Researcher: The starting design is a nanobody against FdhD, a formate dehydrogenase family accessory protein from Burkholderiales.

Target: MRATGGIHAAAWCDRDGAVLEVSEDVGRHNALDKLIGRLARRRADLRAGFVFLSSRASYELVRKAARVGIPMIATISAPTSLAIDVAREARVRLLGFCRNDGFVEYVSPDALPLPEPTRAQPHALTAR

Starting design: EVQLVESGGGLVQAGGSLRLSCVASGINLGNSIMAWYRQPPGNERDWVATIIKTVLFYADSVKGRFTVSRDNAKNTLYLQMNSLEPEDTATYYCWDIVRNIWGQGTLVTVSS

Co-folded model of the target and the binder:
């Protein structure tokens, strides 16, 4: 997803994909920081869900999530190669919904199940 | 089982308007991450808009002309398309991003 309005969102989702909370900011780091702060204040169980980012997953965003114990990050955009390296090192599951035939799992930590994929849904059409 | 069904496409003159609908079953659209995509003839799918709760994102090419809204009582996502141009001709799809569920699409043809 390529937003051009200068607004970025970080959403906290349950394992079924329902959005429980969303924080927004003109800065993508600030959006994530706001979300993290709200989760921390209410002592959310970070294993019960995942973070969805409207922006590309950079290594800084991945590192920030990893430092607070977020185990899974999803975005529409493909992550940078450096973000993949950081996620692998930190054992953060990293997903991209950047293909019209499903999500791509860029990092899959050992023994962790995939997030609830809805189904195998091959499509002939290609998203750009 | 989750299903998305688009409707409202058709033939319209340049400068005209259309409203597309995406009716969902098996999920609550109000807390789903949803998007609109379009596929122009002979081209790849292009992102149009995304809604995350109350936060809306639009592609530059449609900003100011297209509006996403939602009717939670009808579990329906809308795309209001104004000031249509021939370049808006495409099959329009709604997408539940996290669940990776696509609708069948609805064709919009904008004639000059």
């Amino acid at each position: 997803m390529r937003a051009t309005g200068g607004i970025h969102a970080a959403a906290w989702c349950d394992r079924d994909g329902a959005v429980l909370e969303v924080s927004e900011d003109v800065g993508r780091h600030n959006a994530l920081d706001k979300l993290i702060g709200r989760l921390a204040r209410r002592r959310a169980d970070l294993r019960a869900g995942f973070v969805f980012l409207s922006s590309r997953a950079s290594y800084e965003l991945v590192r920030k999530a990893a430092r607070v114990g977020i185990p899974m990050i999803a975005t529409i955009s493909a992550p940078t190669s450096l973000a993949i390296d950081v996620a692998r090192e930190a054992r953060v599951r990293l997903l991209g919904f950047c293909r019209n035939d499903g999500f791509v799992e860029y990092v899959s930590p050992d023994a962790l199940p995939l997030p609830e994929p809805t189904r195998a849904q091959p499509h002939a059409l290609t998203a750009r | 089982e989750v299903q998305l069904v688009e409707s409202g496409g058709g033939l319209v003159q340049a400068g005209g308007s259309l409203r597309l609908s995406c009716v969902a079953s098996g999920i609550n659209l109000g807390n789903s991450i949803m998007a609109w995509y379009r596929q122009p003839p002979g081209n790849e799918r292009d992102w149009v808009a995304t809604i995350i709760k109350t936060v809306l994102f639009y592609a530059d090419s449609v900003k100011g002309r297209f509006t996403v809204s939602r009717d939670n009582a009808k579990n329906t996502l809308y795309l209001q398309m104004n000031s249509l141009e021939p370049e808006d001709t495409a099959t329009y799809y709604c997408w539940d991003i996290v669940r990776n569920i696509w609708g069948q699409g609805t064709l919009v043809t904008v004639s000059s």

How does it sit?

Modeller: All structures and binding changes here are computed, with no measurement to confirm them. Numbering is sequential along each chain, not by an antibody scheme. The binder's Ile33, Ile52, Ile97 and Val98, from all three CDR loops, gather around target Phe52 on a hydrophobic face of strands. Binder Asn31 makes a backbone-to-backbone hydrogen bond with target Val19.

Researcher: Binder Asn100, in CDR3, grazes target Asp101, Gly102, Thr118 and Gln121. What's the likely effect of N100D?

Modeller: Likely a loss in binding, so the starting design stays. Aspartate only brushes target Gly102 and Phe103, and binder Trp102 stops resting against target Asn100. A negative charge may be unwelcome near target Asp101.

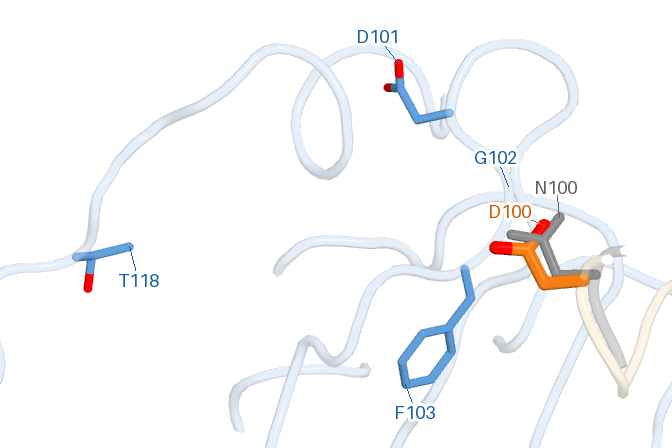
N100D near target Asp101, Gly102 and Phe103, with the old side chain gray, the new one orange and target residues blue. In every panel, a dashed line is a polar contact in that particular model; the description keeps to bonds found in a majority of the models.

Researcher: Binder Ile33 lies against target Val19 and Phe52, while binder Tyr58 skims target Thr4. If I33L and Y58T were made, would binding suffer?

Modeller: Yes, it is predicted to suffer. Leu33 keeps both partners, and Thr58 has no lasting contact. Leucine's different branching may fit less well, but this mutant cannot separate the two mutations.

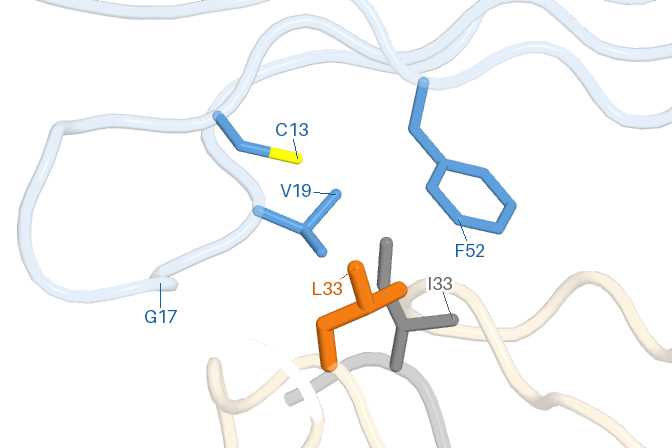
I33L beside target Val19 and Phe52.

Researcher: Binder Thr54 has no stable contact, and binder Val98 meets target Gly17, Phe50 and Phe52. Tighter or looser after T54W and V98I?

Modeller: Tighter, by prediction, making this the current lead. Trp54 reaches target Arg2 and Val22, while Ile98 keeps valine's partners and adds target Phe97. Both plausibly bury more nonpolar surface, and either could supply the gain.

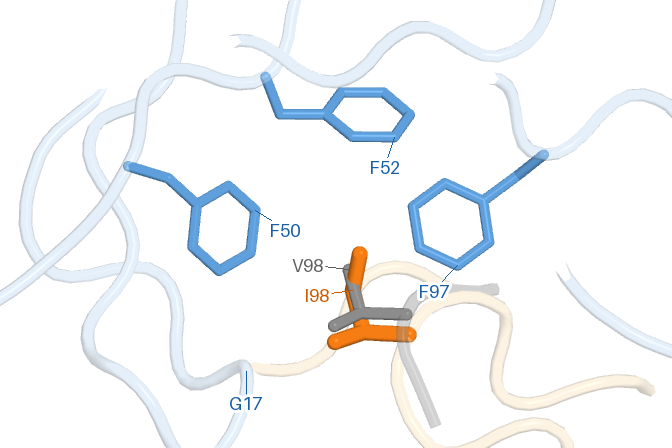
V98I among target Gly17, Phe50, Phe52 and Phe97.

Researcher: Binder Ser32, in CDR1, makes no lasting contact. What's the likely effect of S32R?

Modeller: Likely a gain, and it joins the current lead. Arginine lies against target Gly17 and hydrogen-bonds to the backbone of target Asp16, a bond binder Arg99 gives up. Its length and positive charge seem suited to this acidic loop.

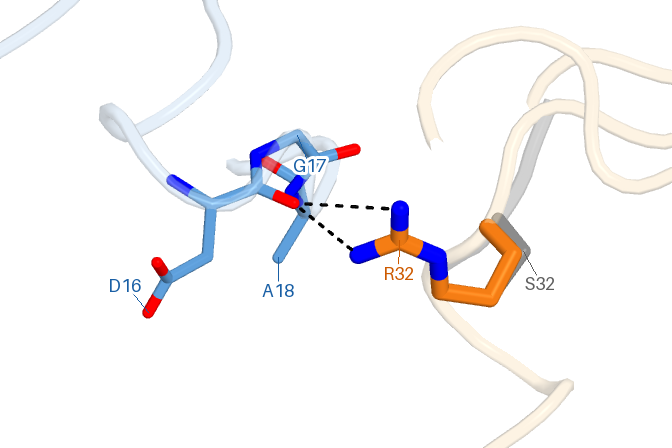
S32R beside target Asp16, Gly17 and Ala18.

Researcher: In CDR2, Ile52 touches target Phe52, and Phe57 covers target Ile7, Ala9 and Ser54. Would binding suffer with I52L and F57V?

Modeller: Yes, a large loss is predicted. Leu52 still meets target Phe52, but Val57 only grazes target Ile7 and Ser54, and the binder shifts. Valine may be too short, though the leucine could share the blame.

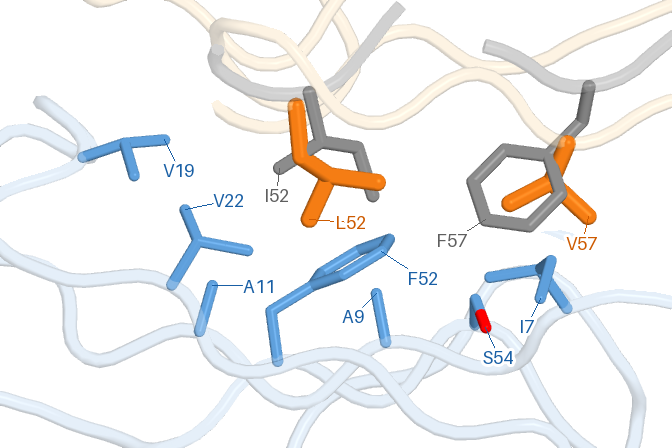
I52L and F57V with target Ile7, Ala9, Phe52 and Ser54.

Researcher: Binder Arg99 now just brushes target Asp16. Tighter or looser after R99K?

Modeller: Neither, really, in the prediction, so the current lead stays. The binder moves, but lysine likewise only brushes that aspartate. One loosely engaged positive side chain appears to stand in for another.

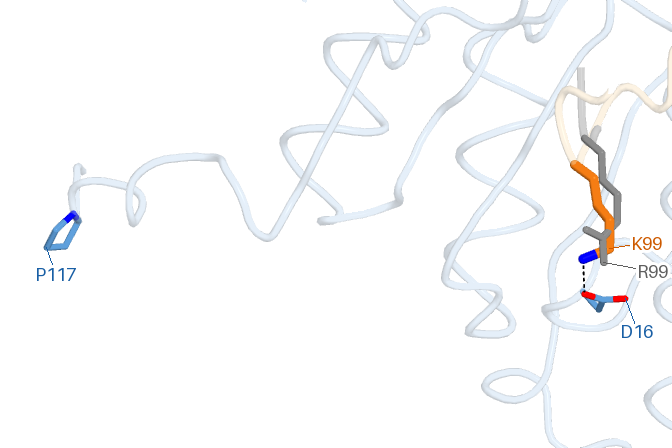
R99K near target Asp16 and Pro117.

Researcher: Binder Arg32 holds the backbone of target Asp16 and leans on Gly17 beside it. What's the likely effect of R32Q?

Modeller: Likely a large loss. Glutamine makes only glancing contact with target Asp16, Gly17 and Ala18, and the hydrogen bond disappears. Polarity alone seems insufficient without arginine's reach or charge.

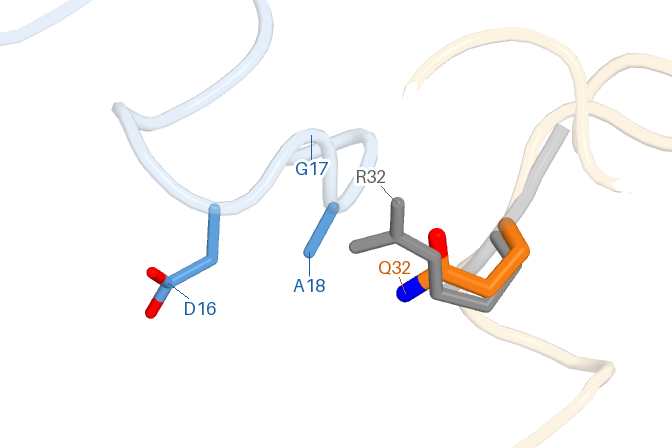
R32Q beside target Asp16, Gly17 and Ala18.

Researcher: Binder Asn31 rests on target Ala18 and bonds to target Val19. If N31W were made, would binding suffer?

Modeller: Yes, modelled binding weakens. The backbone bond survives, but the Ala18 contact goes, and new CDR2 contacts with target Leu20 and Val22 do not compensate. Tryptophan may be too bulky to settle where asparagine does.

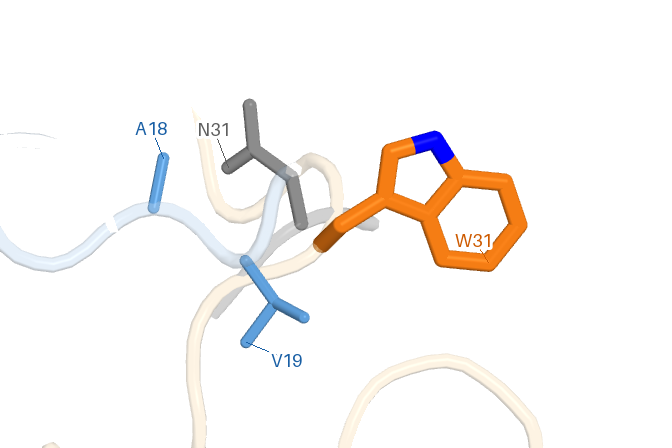
N31W beside target Ala18 and Val19.

Researcher: Binder Ile52 meets target Phe52, and binder Trp95 skims target Phe97 and Arg99. Tighter or looser after I52M and W95M?

Modeller: Looser, as computed. Met52 adds target Ala11 and Val19, and Met95 reaches target Gly102, but the binder repositions and its Phe57 leaves target Ile7. The contacts do not clearly explain the loss.

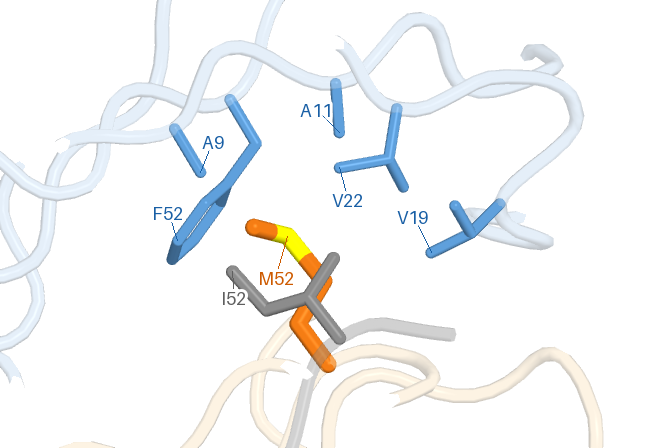
I52M among target Ala11, Val19 and Phe52.

Researcher: Binder Phe57 covers target Ile7, Ala9 and Ser54, and binder Arg99 grazes target Asp16. What's the likely effect of F57L with R99K?

Modeller: Likely a gain, and both enter the current lead. Leu57 keeps target Ile7, Lys99 forms a salt bridge with target Asp16, and binder Val55 meets target Val22. Since R99K alone changes little, leucine seems to matter, perhaps by letting the binder settle so that lysine can engage.

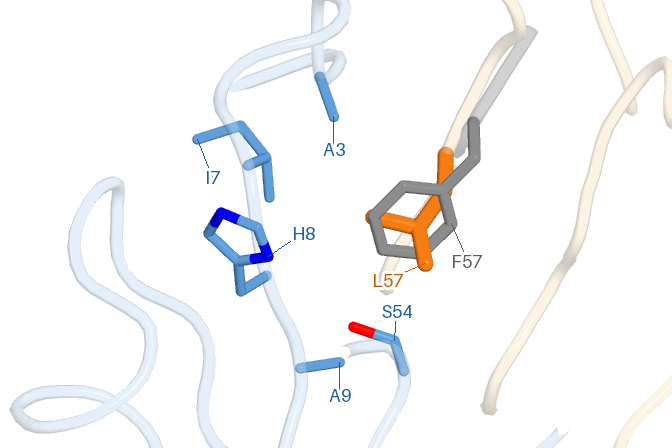
F57L near target Ile7, Ala9 and Ser54.

Researcher: Binder Arg32 now has a salt bridge to target Asp16 alongside its earlier contacts, and binder Asn100 rests on target Gly102. Would binding suffer with R32N and N100Q?

Modeller: Yes, it is expected to. Gln100 gains hydrogen bonds to the backbone of target Gly102 and Phe103, but the binder shifts, Asn32 only skims target Gly17 and Ala18, and both salt bridges to Asp16 vanish. Losing that anchor probably outweighs the new bonds.

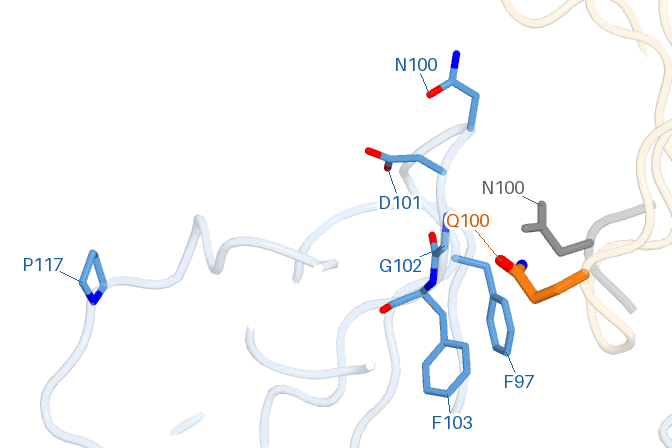
N100Q near target Phe97, Gly102 and Phe103.

Researcher: Binder Ile33 still sits against target Val19 and Phe52. Tighter or looser after I33L alone?

Modeller: Looser, in the prediction. Leucine keeps both partners, but binder Ile98 loses target Phe52. Moving a methyl branch seems enough to disturb how neighbours share that ring.

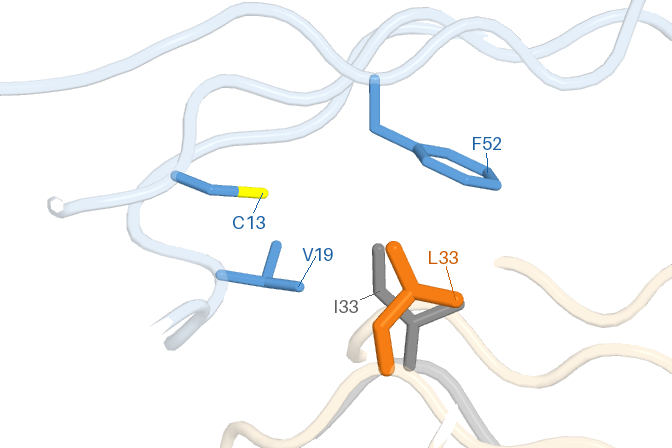
I33L with target Cys13, Val19 and Phe52.

Researcher: Take that same Ile33, plus binder Leu57, which touches target Ile7. What's the likely effect of I33R and L57M?

Modeller: Likely a large loss. No reliable binding arrangement emerges, so new contacts cannot be read. Burying a charge against target Val19 and Phe52 is a plausible cause, though methionine's part is unresolved.

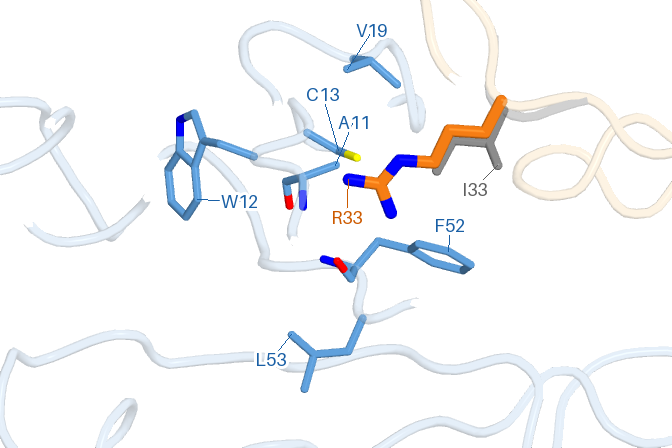
I33R, overlaid on the current lead's pose, near target Val19 and Phe52.

Researcher: Binder Asn31 retains its contacts with target Ala18 and Val19. Would binding suffer with N31W in the current lead?

Modeller: Yes, predicted binding drops here too. Tryptophan again keeps the backbone bond and loses Ala18, while binder Lys53 bonds to target Leu20. The repeat suggests a local misfit.

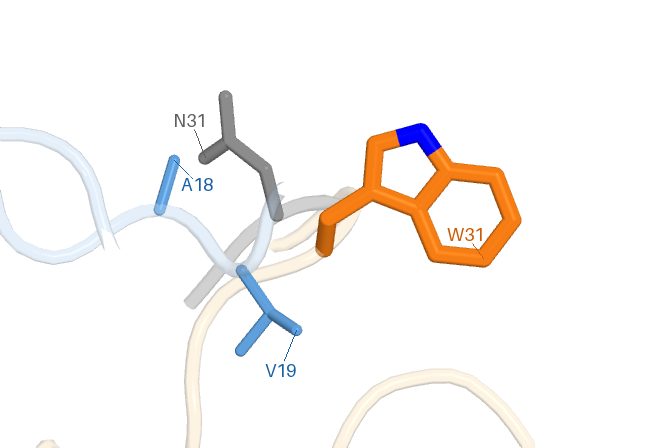
N31W next to target Ala18 and Val19.

Researcher: Binder Tyr58 brushes target Ala3, Thr4 and Gly5, while binder Ile98 nestles among target Gly17, Phe50, Phe52 and Phe97. Tighter or looser after Y58H and I98R?

Modeller: Much looser, by prediction. His58 only grazes target Thr4. Arg98 bonds to the backbone of target Arg15 and touches Asp16, but leaves target Phe52 and Phe97, and the binder shifts. A charge probably suits that aromatic patch poorly, though histidine may contribute.

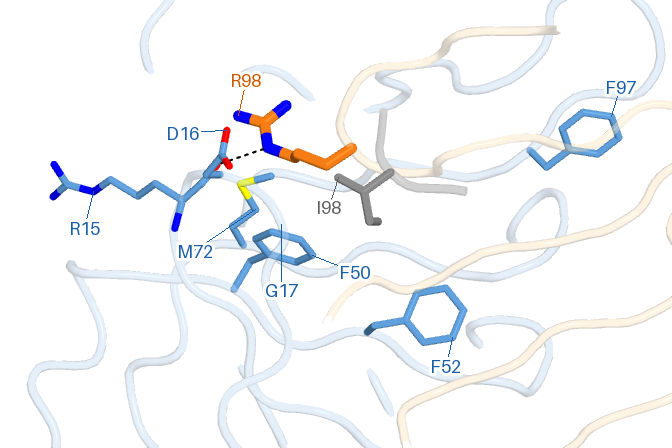
I98R near target Arg15, Asp16, Phe50, Phe52 and Phe97.

Researcher: Binder Val55 touches target Val22 and Glu24, with binder Asn31 against target Ala18 and Val19. What's the likely effect of N31I and V55F?

Modeller: Likely a loss. Ile31 preserves asparagine's contacts, but Phe55 swaps valine's partners for target Ile7, His8, Ala9 and Ser54. Binder Leu57 loses target Ile7, and binder Ile52 loses target Val22. The ring may crowd its neighbours, although neither mutation is isolated.

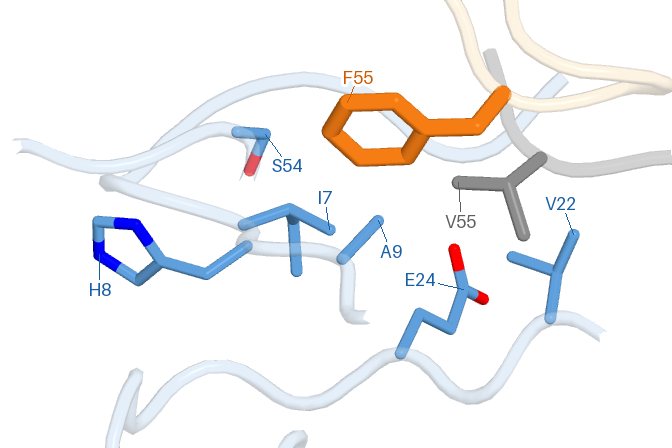
V55F with target Ile7, His8, Ala9, Val22, Glu24 and Ser54.

Researcher: Binder Asn31 has those same partners, and binder Ile98 meets target Gly17 and the three phenylalanines. If N31S and I98G were made, would binding suffer?

Modeller: Yes, the computed loss is large. Ser31 keeps the backbone bond but loses target Ala18, and Gly98 merely skims target Gly17. The binder moves, and its Ile97 leaves target Phe97. Without a side chain, glycine probably leaves the aromatic patch unfilled, though serine could add to the cost.

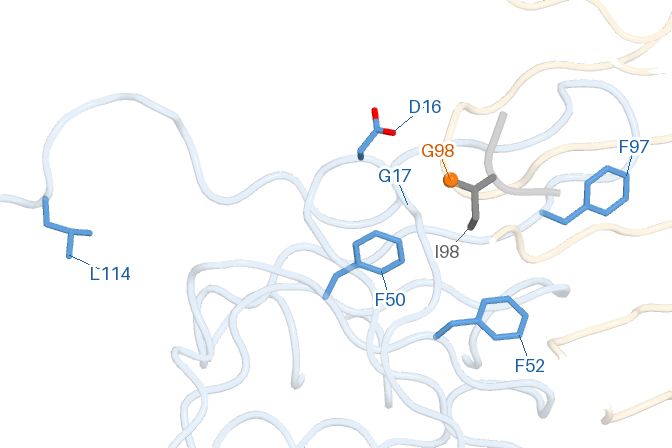
I98G near target Gly17, Phe50, Phe52 and Phe97.

Researcher: Binder Arg32 engages target Asp16 and Gly17, and binder Ile97 lies against target Phe52, Ile76 and Phe97. Tighter or looser after R32N and I97V?

Modeller: Far looser, as modelled. Asn32 only brushes target Gly17 and Ala18, and both salt bridges to Asp16 go, although binder Lys99 bonds to its backbone. Val97 keeps only target Phe97. Weakening the charged anchor and the hydrophobic centre together may explain the size of the loss.

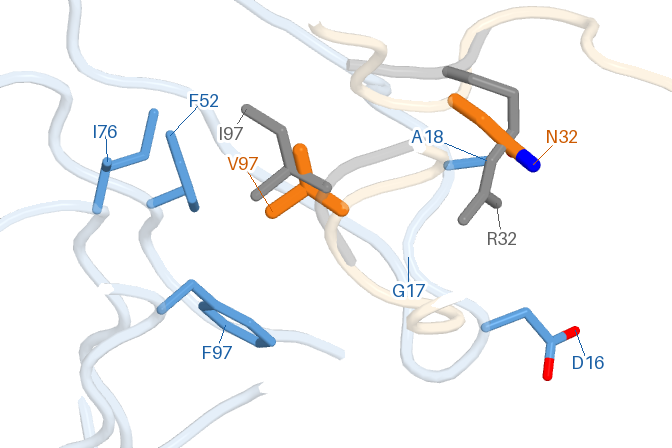
R32N and I97V with target Asp16, Gly17, Phe52, Ile76 and Phe97.

Researcher: Which design comes out best overall?

Modeller: The current lead, carrying S32R, T54W, F57L, V98I and R99K. It is predicted to bind far better than the starting design, and its interface is modelled with confidence.

Final design: EVQLVESGGGLVQAGGSLRLSCVASGINLGNRIMAWYRQPPGNERDWVATIIKWVLLYADSVKGRFTVSRDNAKNTLYLQMNSLEPEDTATYYCWDIIKNIWGQGTLVTVSS

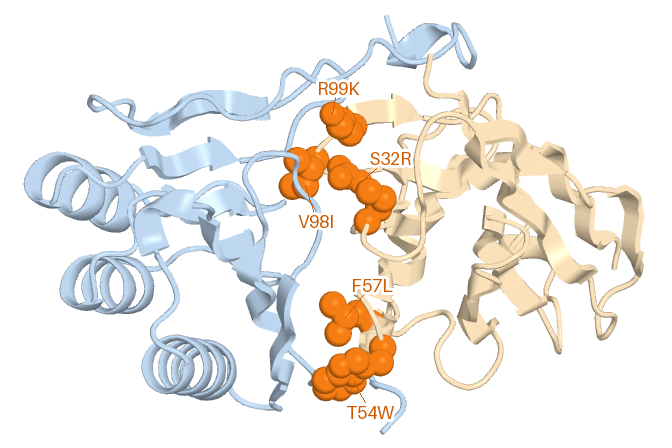
The final complex, with the target pale blue, the binder pale orange and the side chains that differ from the start as orange spheres.

Researcher: What does this target want from a binder?

Modeller: The predictions favor a closely fitted hydrophobic centre, with binder isoleucines at 33, 52, 97 and 98 around target Phe52. Beside it, they favor positive side chains reaching target Asp16, chiefly binder Arg32, supported by Lys99. In CDR2, they favor nonpolar Trp54 and Val55 against target Val22, and Leu57 against target Ile7, though the gains there come only from paired mutations. Binder Asn31 and Asn100 are best kept at the edges.

They argue against neutral amides at binder position 32, tryptophan at 31, aspartate at 100 and even leucine at 33. Mutants that put a charge into the hydrophobic centre or shrink its side chains fare far worse, though each carries a second mutation. New contacts elsewhere do not appear to repay disturbing that centre or the hold on target Asp16.